# A minibinder at the strand edge of TonB

An exposed β-strand edge poses a chemical problem: a partner must replace the water around its backbone polar groups while also fitting the greasy and charged side chains nearby. Here that edge belonged to TonB from Proteus myxofaciens, and the partner was a 65-residue minibinder. All structures and binding effects described here were computed, and none was measured in a laboratory.

Target sequence: MGCTHQTTQNTTLEGAINNDNALPLKRPKAIVQPLPGYPVKAYFQKIEGSLNIKFDIDEKGMTQNIRIKESPLIDIFGLEVIKTIEKWRYEPGEPVKDHIVIIEFNMRK

Starting binder: QESENYIQIIRLYFRPTVYIPDENGNEKEYFAFYYNGELIYVPVEEVEDYDDAYYEPYDYEIEEQ

In silico complex, binder last:
Amino acid sequence: MGCTHQTTQNTTLEGAINNDNALPLKRPKAIVQPLPGYPVKAYFQKIEGSLNIKFDIDEKGMTQNIRIKESPLIDIFGLEVIKTIEKWRYEPGEPVKDHIVIIEFNMRK
Amino acid sequence: QESENYIQIIRLYFRPTVYIPDENGNEKEYFAFYYNGELIYVPVEEVEDYDDAYYEPYDYEIEEQ
């Protein structure tokens, strides 16, 4: 049962994050985050742009209440973005409200 | 104040179309996308016949504020 070596020293050196008073602000951590595709009509028309999306992450790590800041591009990219974000999964047990993601659709760098 | 709200910016970059001239010198636009693990070139007019046609990004950048 000799368990004196296990946690007292190595935990301090390797940093159990929960033990630090100066913990960084929580950042939502996605574990499944597929990226949206470029809708064919938008690409054919050479339409580029971005959407500002806000959503909640519940206790199970699932996205909730997906909202897009008013934009003329909602009619173009909104459906693809919503369908994609509905597939995102985050680390369970760390719920977040009003998480903001901006998605930019660019044809070249 | 808003710098303490985490904002994730995901910049997606999609492979541009290419223009390939025909026998008369008229350029025709092609999409390039992966199909069965291979990069293929398809005329843009033919891709519109598929309900769920889309291009995956070939690169992306993530920034947080």

Each mutant was made from the working design, the best up to that point, and compared with it.

## The polar margins

The first mutant combined Q to W at position 8 with D to Q at position 59. Binder Q8 had hydrogen-bonded to target Q33 and paired with the backbone of I100 and I102, while binder D59 had formed a salt bridge with target K109. The result was a predicted loss. No reliable bound arrangement emerged, so new contacts could not be read, though both substitutions removed a polar partner.

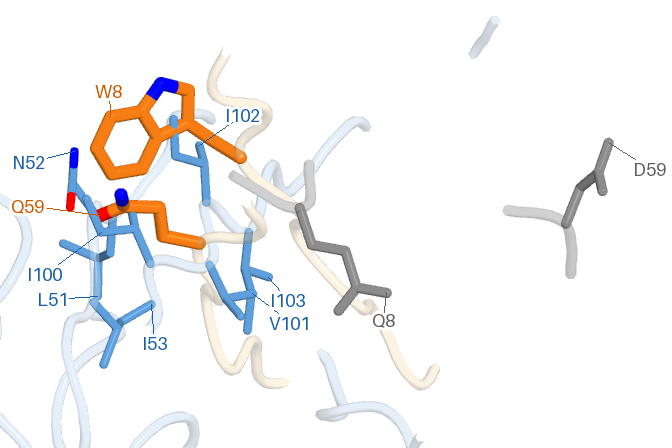
Q to W at 8 and D to Q at 59, overlaid on the earlier pose near target I100 to I103, with old side chains gray, new ones orange and target residues blue. Each close-up shows one of several predicted models, with close polar atoms joined by dashes; the text goes by what most predictions agree on, which may be fewer bonds.

E to D at position 64 shortened a side chain that had formed a salt bridge with target R27. Predicted binding was about the same, and E64 stayed. Aspartate kept the bridge, suggesting that either acid could reach.

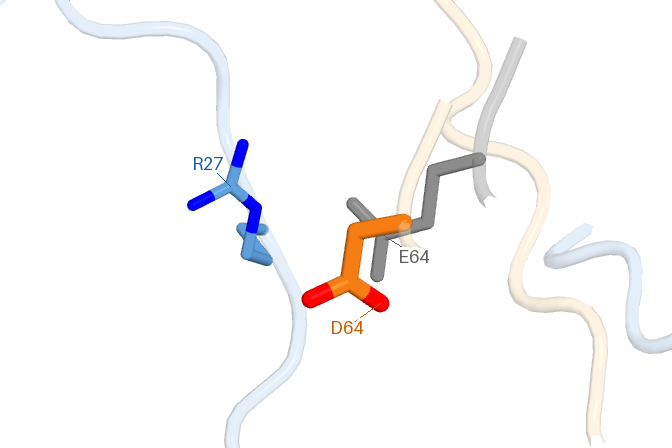
E to D at 64, beside target R27.

## The loops facing the target helix

Y to K at position 54 came with Y to F at position 55. Binder Y54 had rested on target G37 and Y38, and Y55 had shared a backbone hydrogen bond with target Y38. This mutant was predicted to bind more tightly and became the working design. K54 only grazed the target, while F55 kept the backbone bond and added packing against target V40 and Y43. A ring without a hydroxyl may have suited that hydrophobic patch, although neither substitution was tested alone.

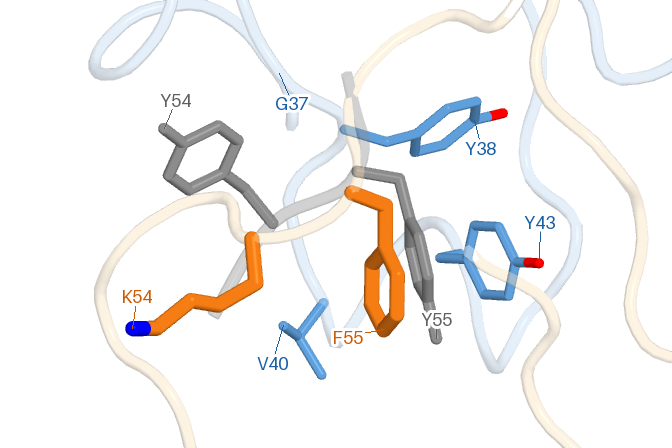
Y to K at 54 and Y to F at 55, with target G37, Y38, V40 and Y43.

F to A at position 14 was paired with R to P at position 15. Binder F14 had lain against target G37, Y38 and F105, and the backbone of R15 had hydrogen-bonded to target Y43. The pair was predicted to diminish binding. A14 kept its backbone bond to target N106 and touched Y38 and Y43, but no longer reached G37 or F105; P15 lost its hydrogen bond. Either reduced packing or a stiffer loop could have been responsible.

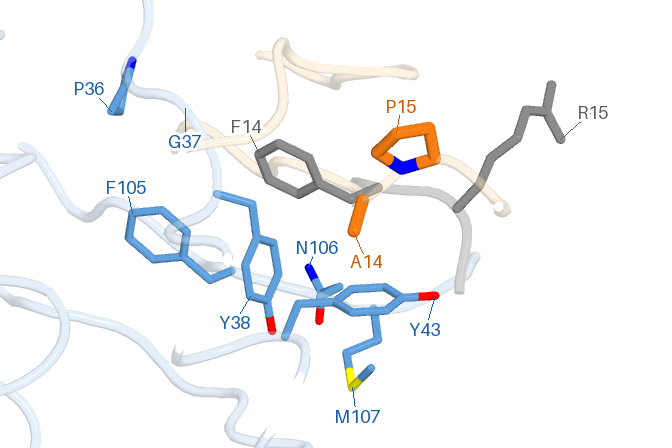
F to A at 14 and R to P at 15, near target G37, Y38, Y43 and F105.

Another mutant carried T to Y at position 17 and F to Y at position 55. Both old residues had touched target Y43, and F55 had also contacted V40 and Y38. It was less likely to bind, by the model. The binder shifted, and P57 left target L35. Y17 still touched target Y43, but Y55 gave up that contact and exchanged its backbone pairing for a different hydrogen bond to target Y38. This was consistent with a preference for phenylalanine, without proving one.

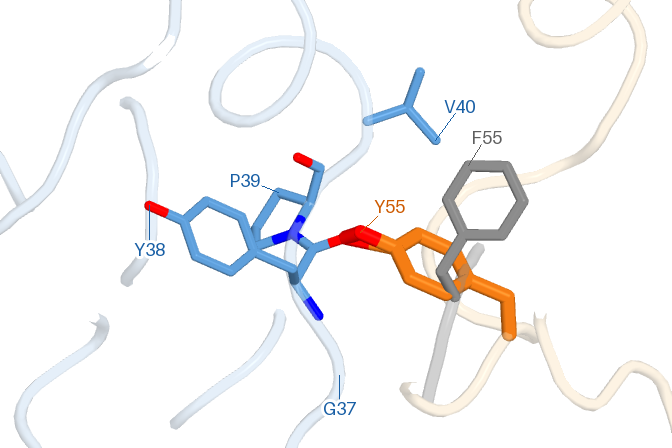
F to Y at 55 near target G37 to V40, with the old binder laid onto the new pose.

Y to W at position 13 accompanied F to E at position 31. Binder Y13 had packed against target N106, R108 and K109, and F31 against target Y43 and F44. Binding was predicted to weaken. W13 kept the same partners, whereas E31 hydrogen-bonded to target Y43 and lost F44. A carboxylate was probably a poor cover for that aromatic pair.

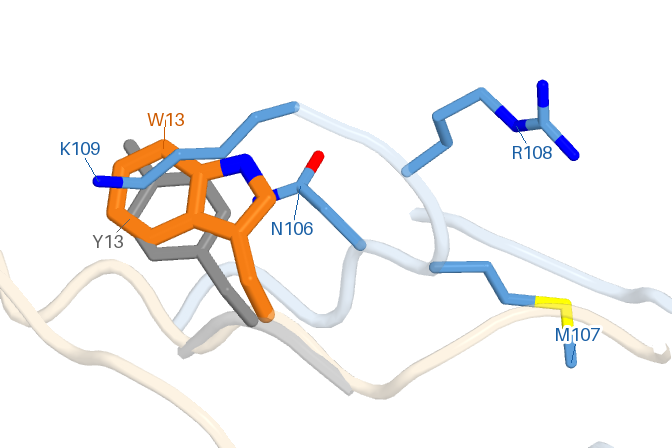
Y to W at 13, with target N106 to K109.

E to K at position 48 reversed a charge in the binder's helix that had no lasting target contact. The prediction hardly moved, and E48 was retained. K48 reached target F44, but binder K54 now sat near the like charge of target K87, possibly offsetting any benefit.

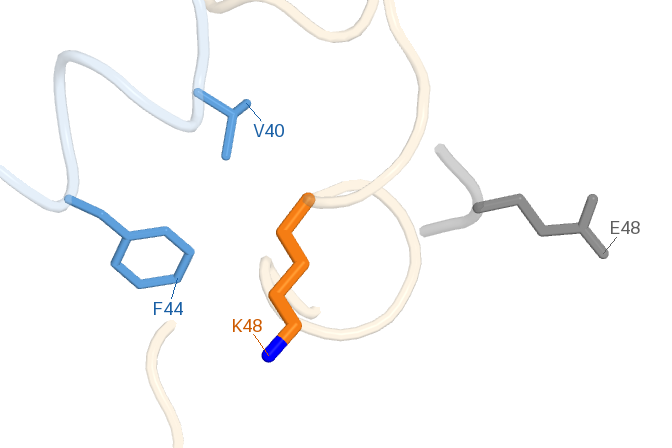
E to K at 48 near target V40 and F44, with the old binder laid onto the new pose.

## The paired strand and surrounding loops

I to V at position 10 was combined with R to K at position 11. Binder I10 had packed on target W88 and V101, and R11 had formed a salt bridge with target E104. Predicted binding stayed level, and neither was adopted. V10 lost that packing and K11 the bridge, but the backbone bonds to target I102 and E104 survived, so the pairing perhaps mattered more here.

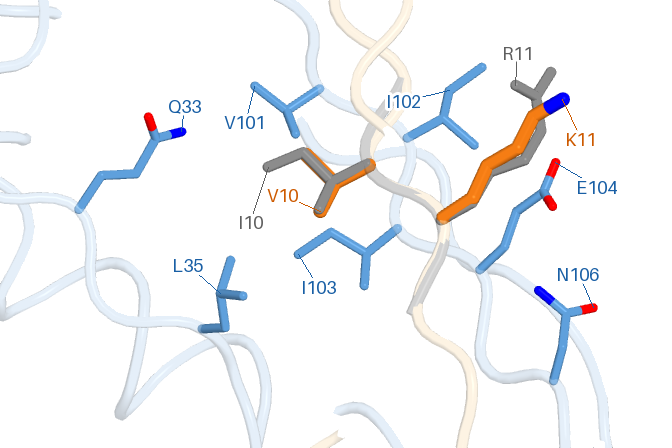
I to V at 10 and R to K at 11, along target V101 to E104.

D to P at position 51 came with Y to N at position 58. Binder D51 had no persistent target contact, and Y58 had only brushed target K109. The pair gave a predicted gain and was carried forward. Neither new residue held a target contact. Elsewhere, binder R15 moved from target Y43 to R108, P16 settled on Y43, and salt bridges to target K46 and K109 disappeared. Proline may have steadied its loop, but the contacts did not clearly explain the gain.

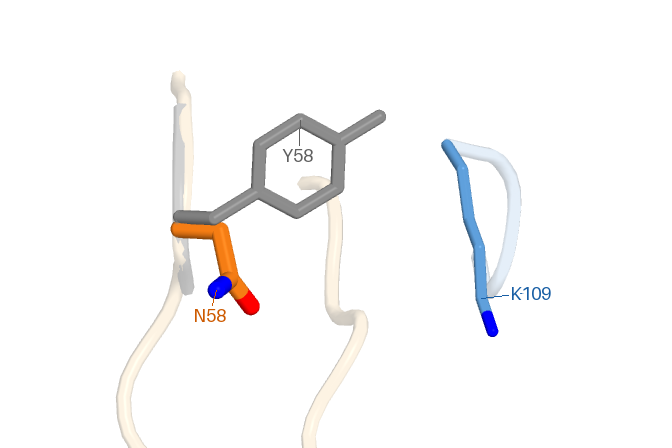
Y to N at 58, beside target K109.

R to P at position 15 was then tried with E to K at position 48. Binder R15 had been lying against target R108, while E48 had no stable partner. This mutant was predicted to bind more weakly. P15 made a backbone hydrogen bond to target Y43, binder P16 lost its packing there, and K48 found no partner. Since K48 alone had been neutral in an earlier design, the proline was the likelier cause.

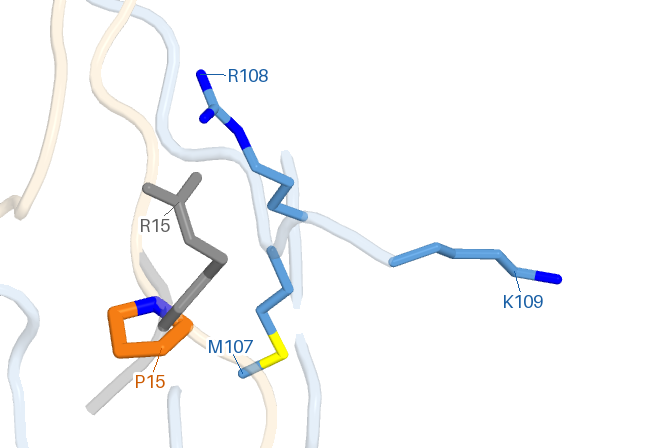
R to P at 15, with target M107, R108 and K109.

F to A at position 14 was next paired with P to E at position 16. Binder F14 had covered target G37, Y38 and F105, and P16 had rested on target Y43. The predicted loss was large. A14 again missed G37 and F105, while E16 formed a salt bridge with target R108, which binder R15 no longer touched. The new charge pair apparently could not repay the lost packing.

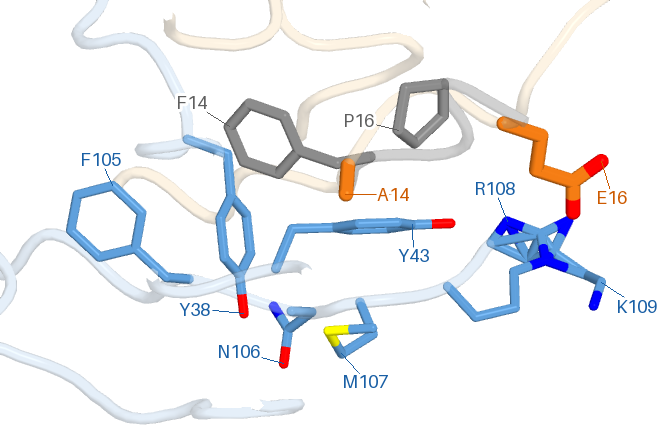
F to A at 14 and P to E at 16, near target Y38, Y43, F105 and R108.

L to I at position 12 also came with P to E at position 16. Binder L12 had nestled among target L35, P36, I103 and F105, and P16 against Y43. By the model, this mutant was much less likely to bind. I12 kept its backbone bonds but lost target I103 and F105, plausibly because it branches closer to the backbone. E16 again traded target Y43 for R108 and may have shared the blame.

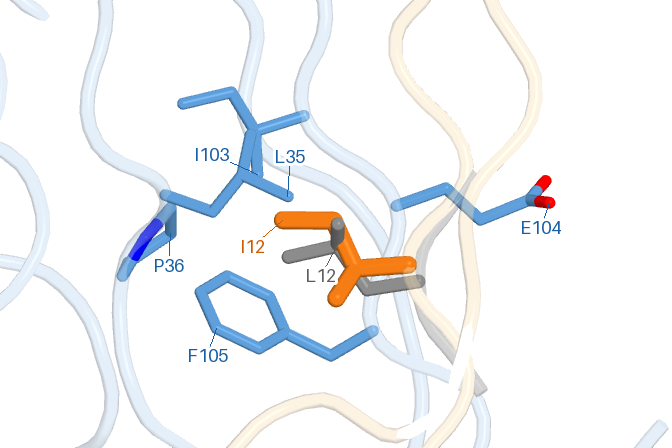
L to I at 12, with target L35, P36, I103 and F105.

F to Y at position 14 joined R to P at position 15. Binder F14 had contacted target G37, Y38 and F105, and R15 target R108. Weaker binding was predicted. Y14 kept the packing and added hydrogen bonds to the backbone of target P36 and R108, but binder L12 lost target F105 and P16 lost Y43. Every mutant with P15 had fared worse, so the hydroxyl was not necessarily at fault.

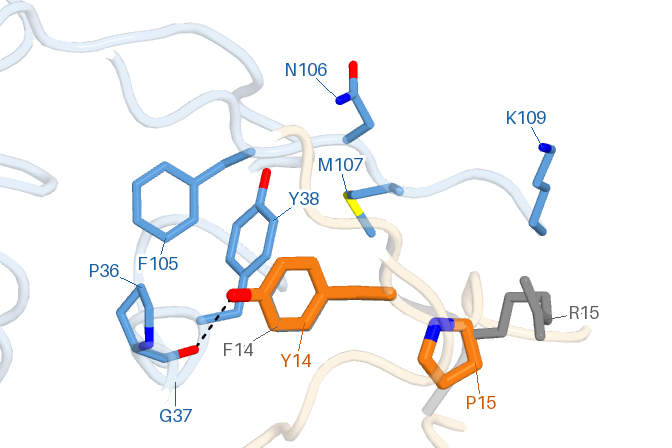
F to Y at 14 and R to P at 15, near target P36 to Y38 and F105.

## Hydrophobic contacts along the interface

I to V at position 7 was tested with P to E at position 57. Binder I7 had packed on target I100 and I102, and P57 on target L35. Together they were predicted to diminish binding. Both new residues kept those partners, so the contacts gave no clear explanation; a charge beside leucine or a looser loop may have contributed.

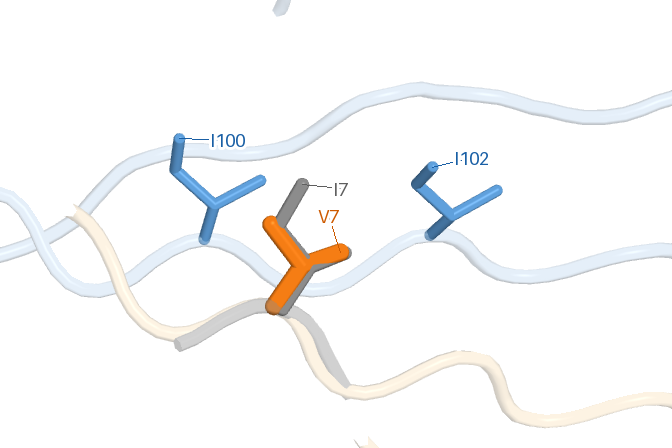
I to V at 7, against target I100 and I102.

I to R at position 7 came with A to E at position 53. Binder I7 had spanned target I100 and I102, and A53 had shared a backbone hydrogen bond with target V40. A predicted loss followed. E53 kept its bond, but R7 touched only I100. Both substitutions put charges beside hydrophobic side chains, which probably suited them poorly.

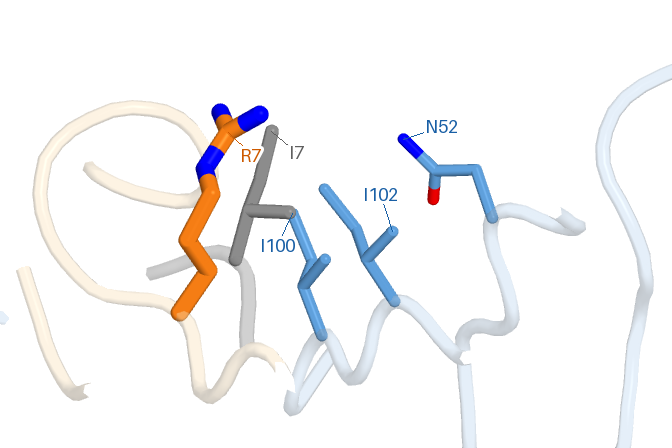
I to R at 7, with target N52, I100 and I102.

One mutant had F to L at both positions 14 and 31. Binder F14 had packed on target G37, Y38 and F105, and F31 on target Y43 and F44. It was predicted to bind far more weakly. L14 touched target Y38, Y43 and M107 instead, and L31 lost F44. Hydrophobicity alone seemed insufficient without the reach of flat rings.

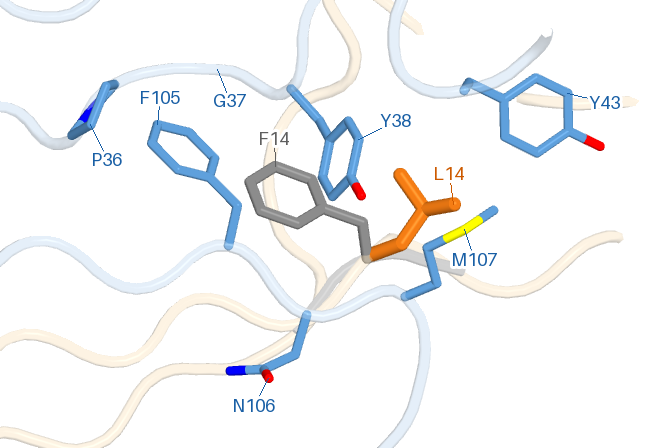
F to L at 14, among target G37, Y38, Y43, F105 and M107.

I to F at position 10 accompanied F to I at position 14. Binder I10 had touched target W88 and V101, while F14 had both packed on target G37, Y38 and F105 and paired with N106. The model predicted a large loss. F10 added target Q33, L35 and I103, but binder Q8 lost its hydrogen bond to Q33. I14 lost G37, F105 and the backbone bond. Crowding at position 10 and a poor fit at 14 were both plausible causes.

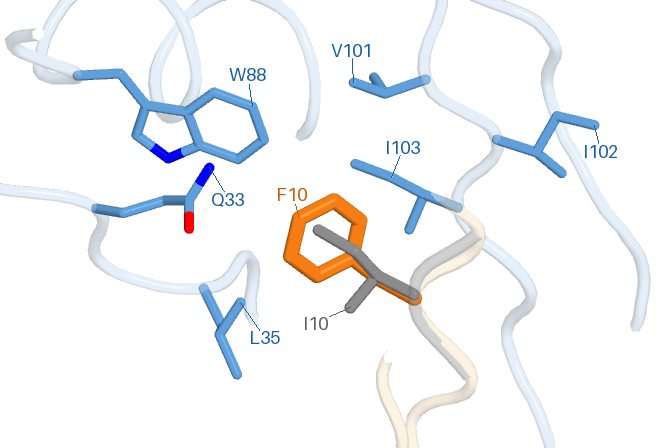
I to F at 10, among target Q33, L35, W88, V101 and I103.

V to T at position 44 changed a residue in the binder's helix that had only skimmed target F44. It was predicted to boost binding and was kept. T44 made no lasting target contact, leaving the gain unexplained by the interface; a polar group may simply have suited that spot.

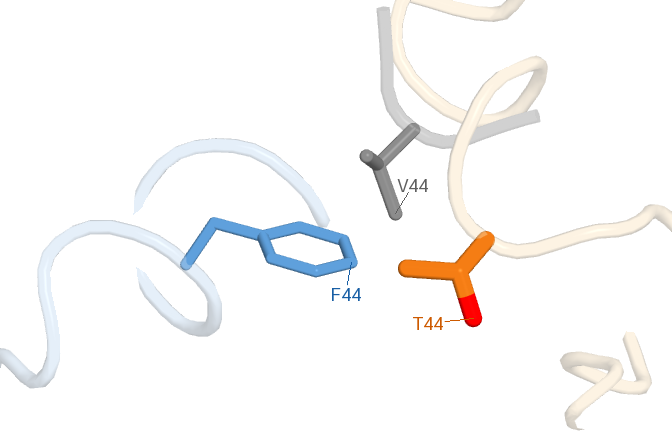
V to T at binder position 44, beside target F44.

## What the site favored

That mutant was the best overall and, by the model, far more likely to bind than the starting design. It carried T44, P51, K54, F55 and N58. In its confidently predicted complex, binder K54 also formed a salt bridge with target E80.

Final binder: QESENYIQIIRLYFRPTVYIPDENGNEKEYFAFYYNGELIYVPTEEVEDYPDAKFEPNDYEIEEQ

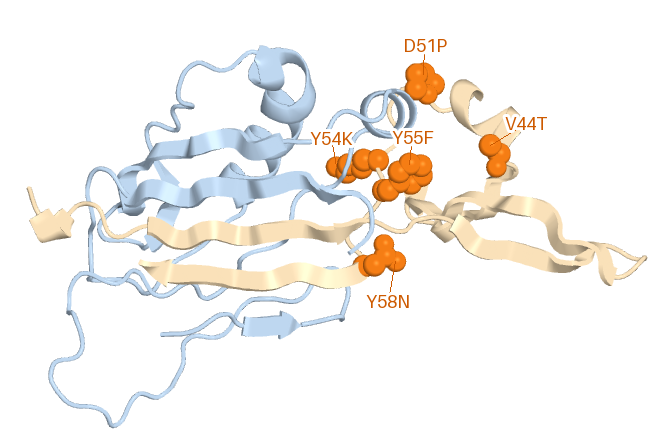
The final complex, with the target pale blue, the binder pale orange and side chains that differ from the start as orange spheres.

The predictions favored a binder strand whose positions 8, 10, 12 and 14 paired with the target backbone from I100 to R108. Along it, they favored isoleucine at 7 over target I100 and I102, glutamine at 8 for Q33, a modest aliphatic residue at 10, leucine at 12 reaching I103 and F105, and phenylalanine at 14 against G37, Y38 and F105. Binder P16, F31 and F55 supplied nonpolar cover for target V40, Y43 and F44. Conservative changes were tolerated at the charged positions 11 and 64.

Choices to avoid, by the model, were a nonaromatic residue at 14, proline at 15, glutamate at 16, and charges at 7, 31 or 57. These appeared only in double mutants, so their individual costs remained uncertain. Extra hydrogen bonds or salt bridges did not rescue lost packing, while some predicted gains came from positions that scarcely touched TonB.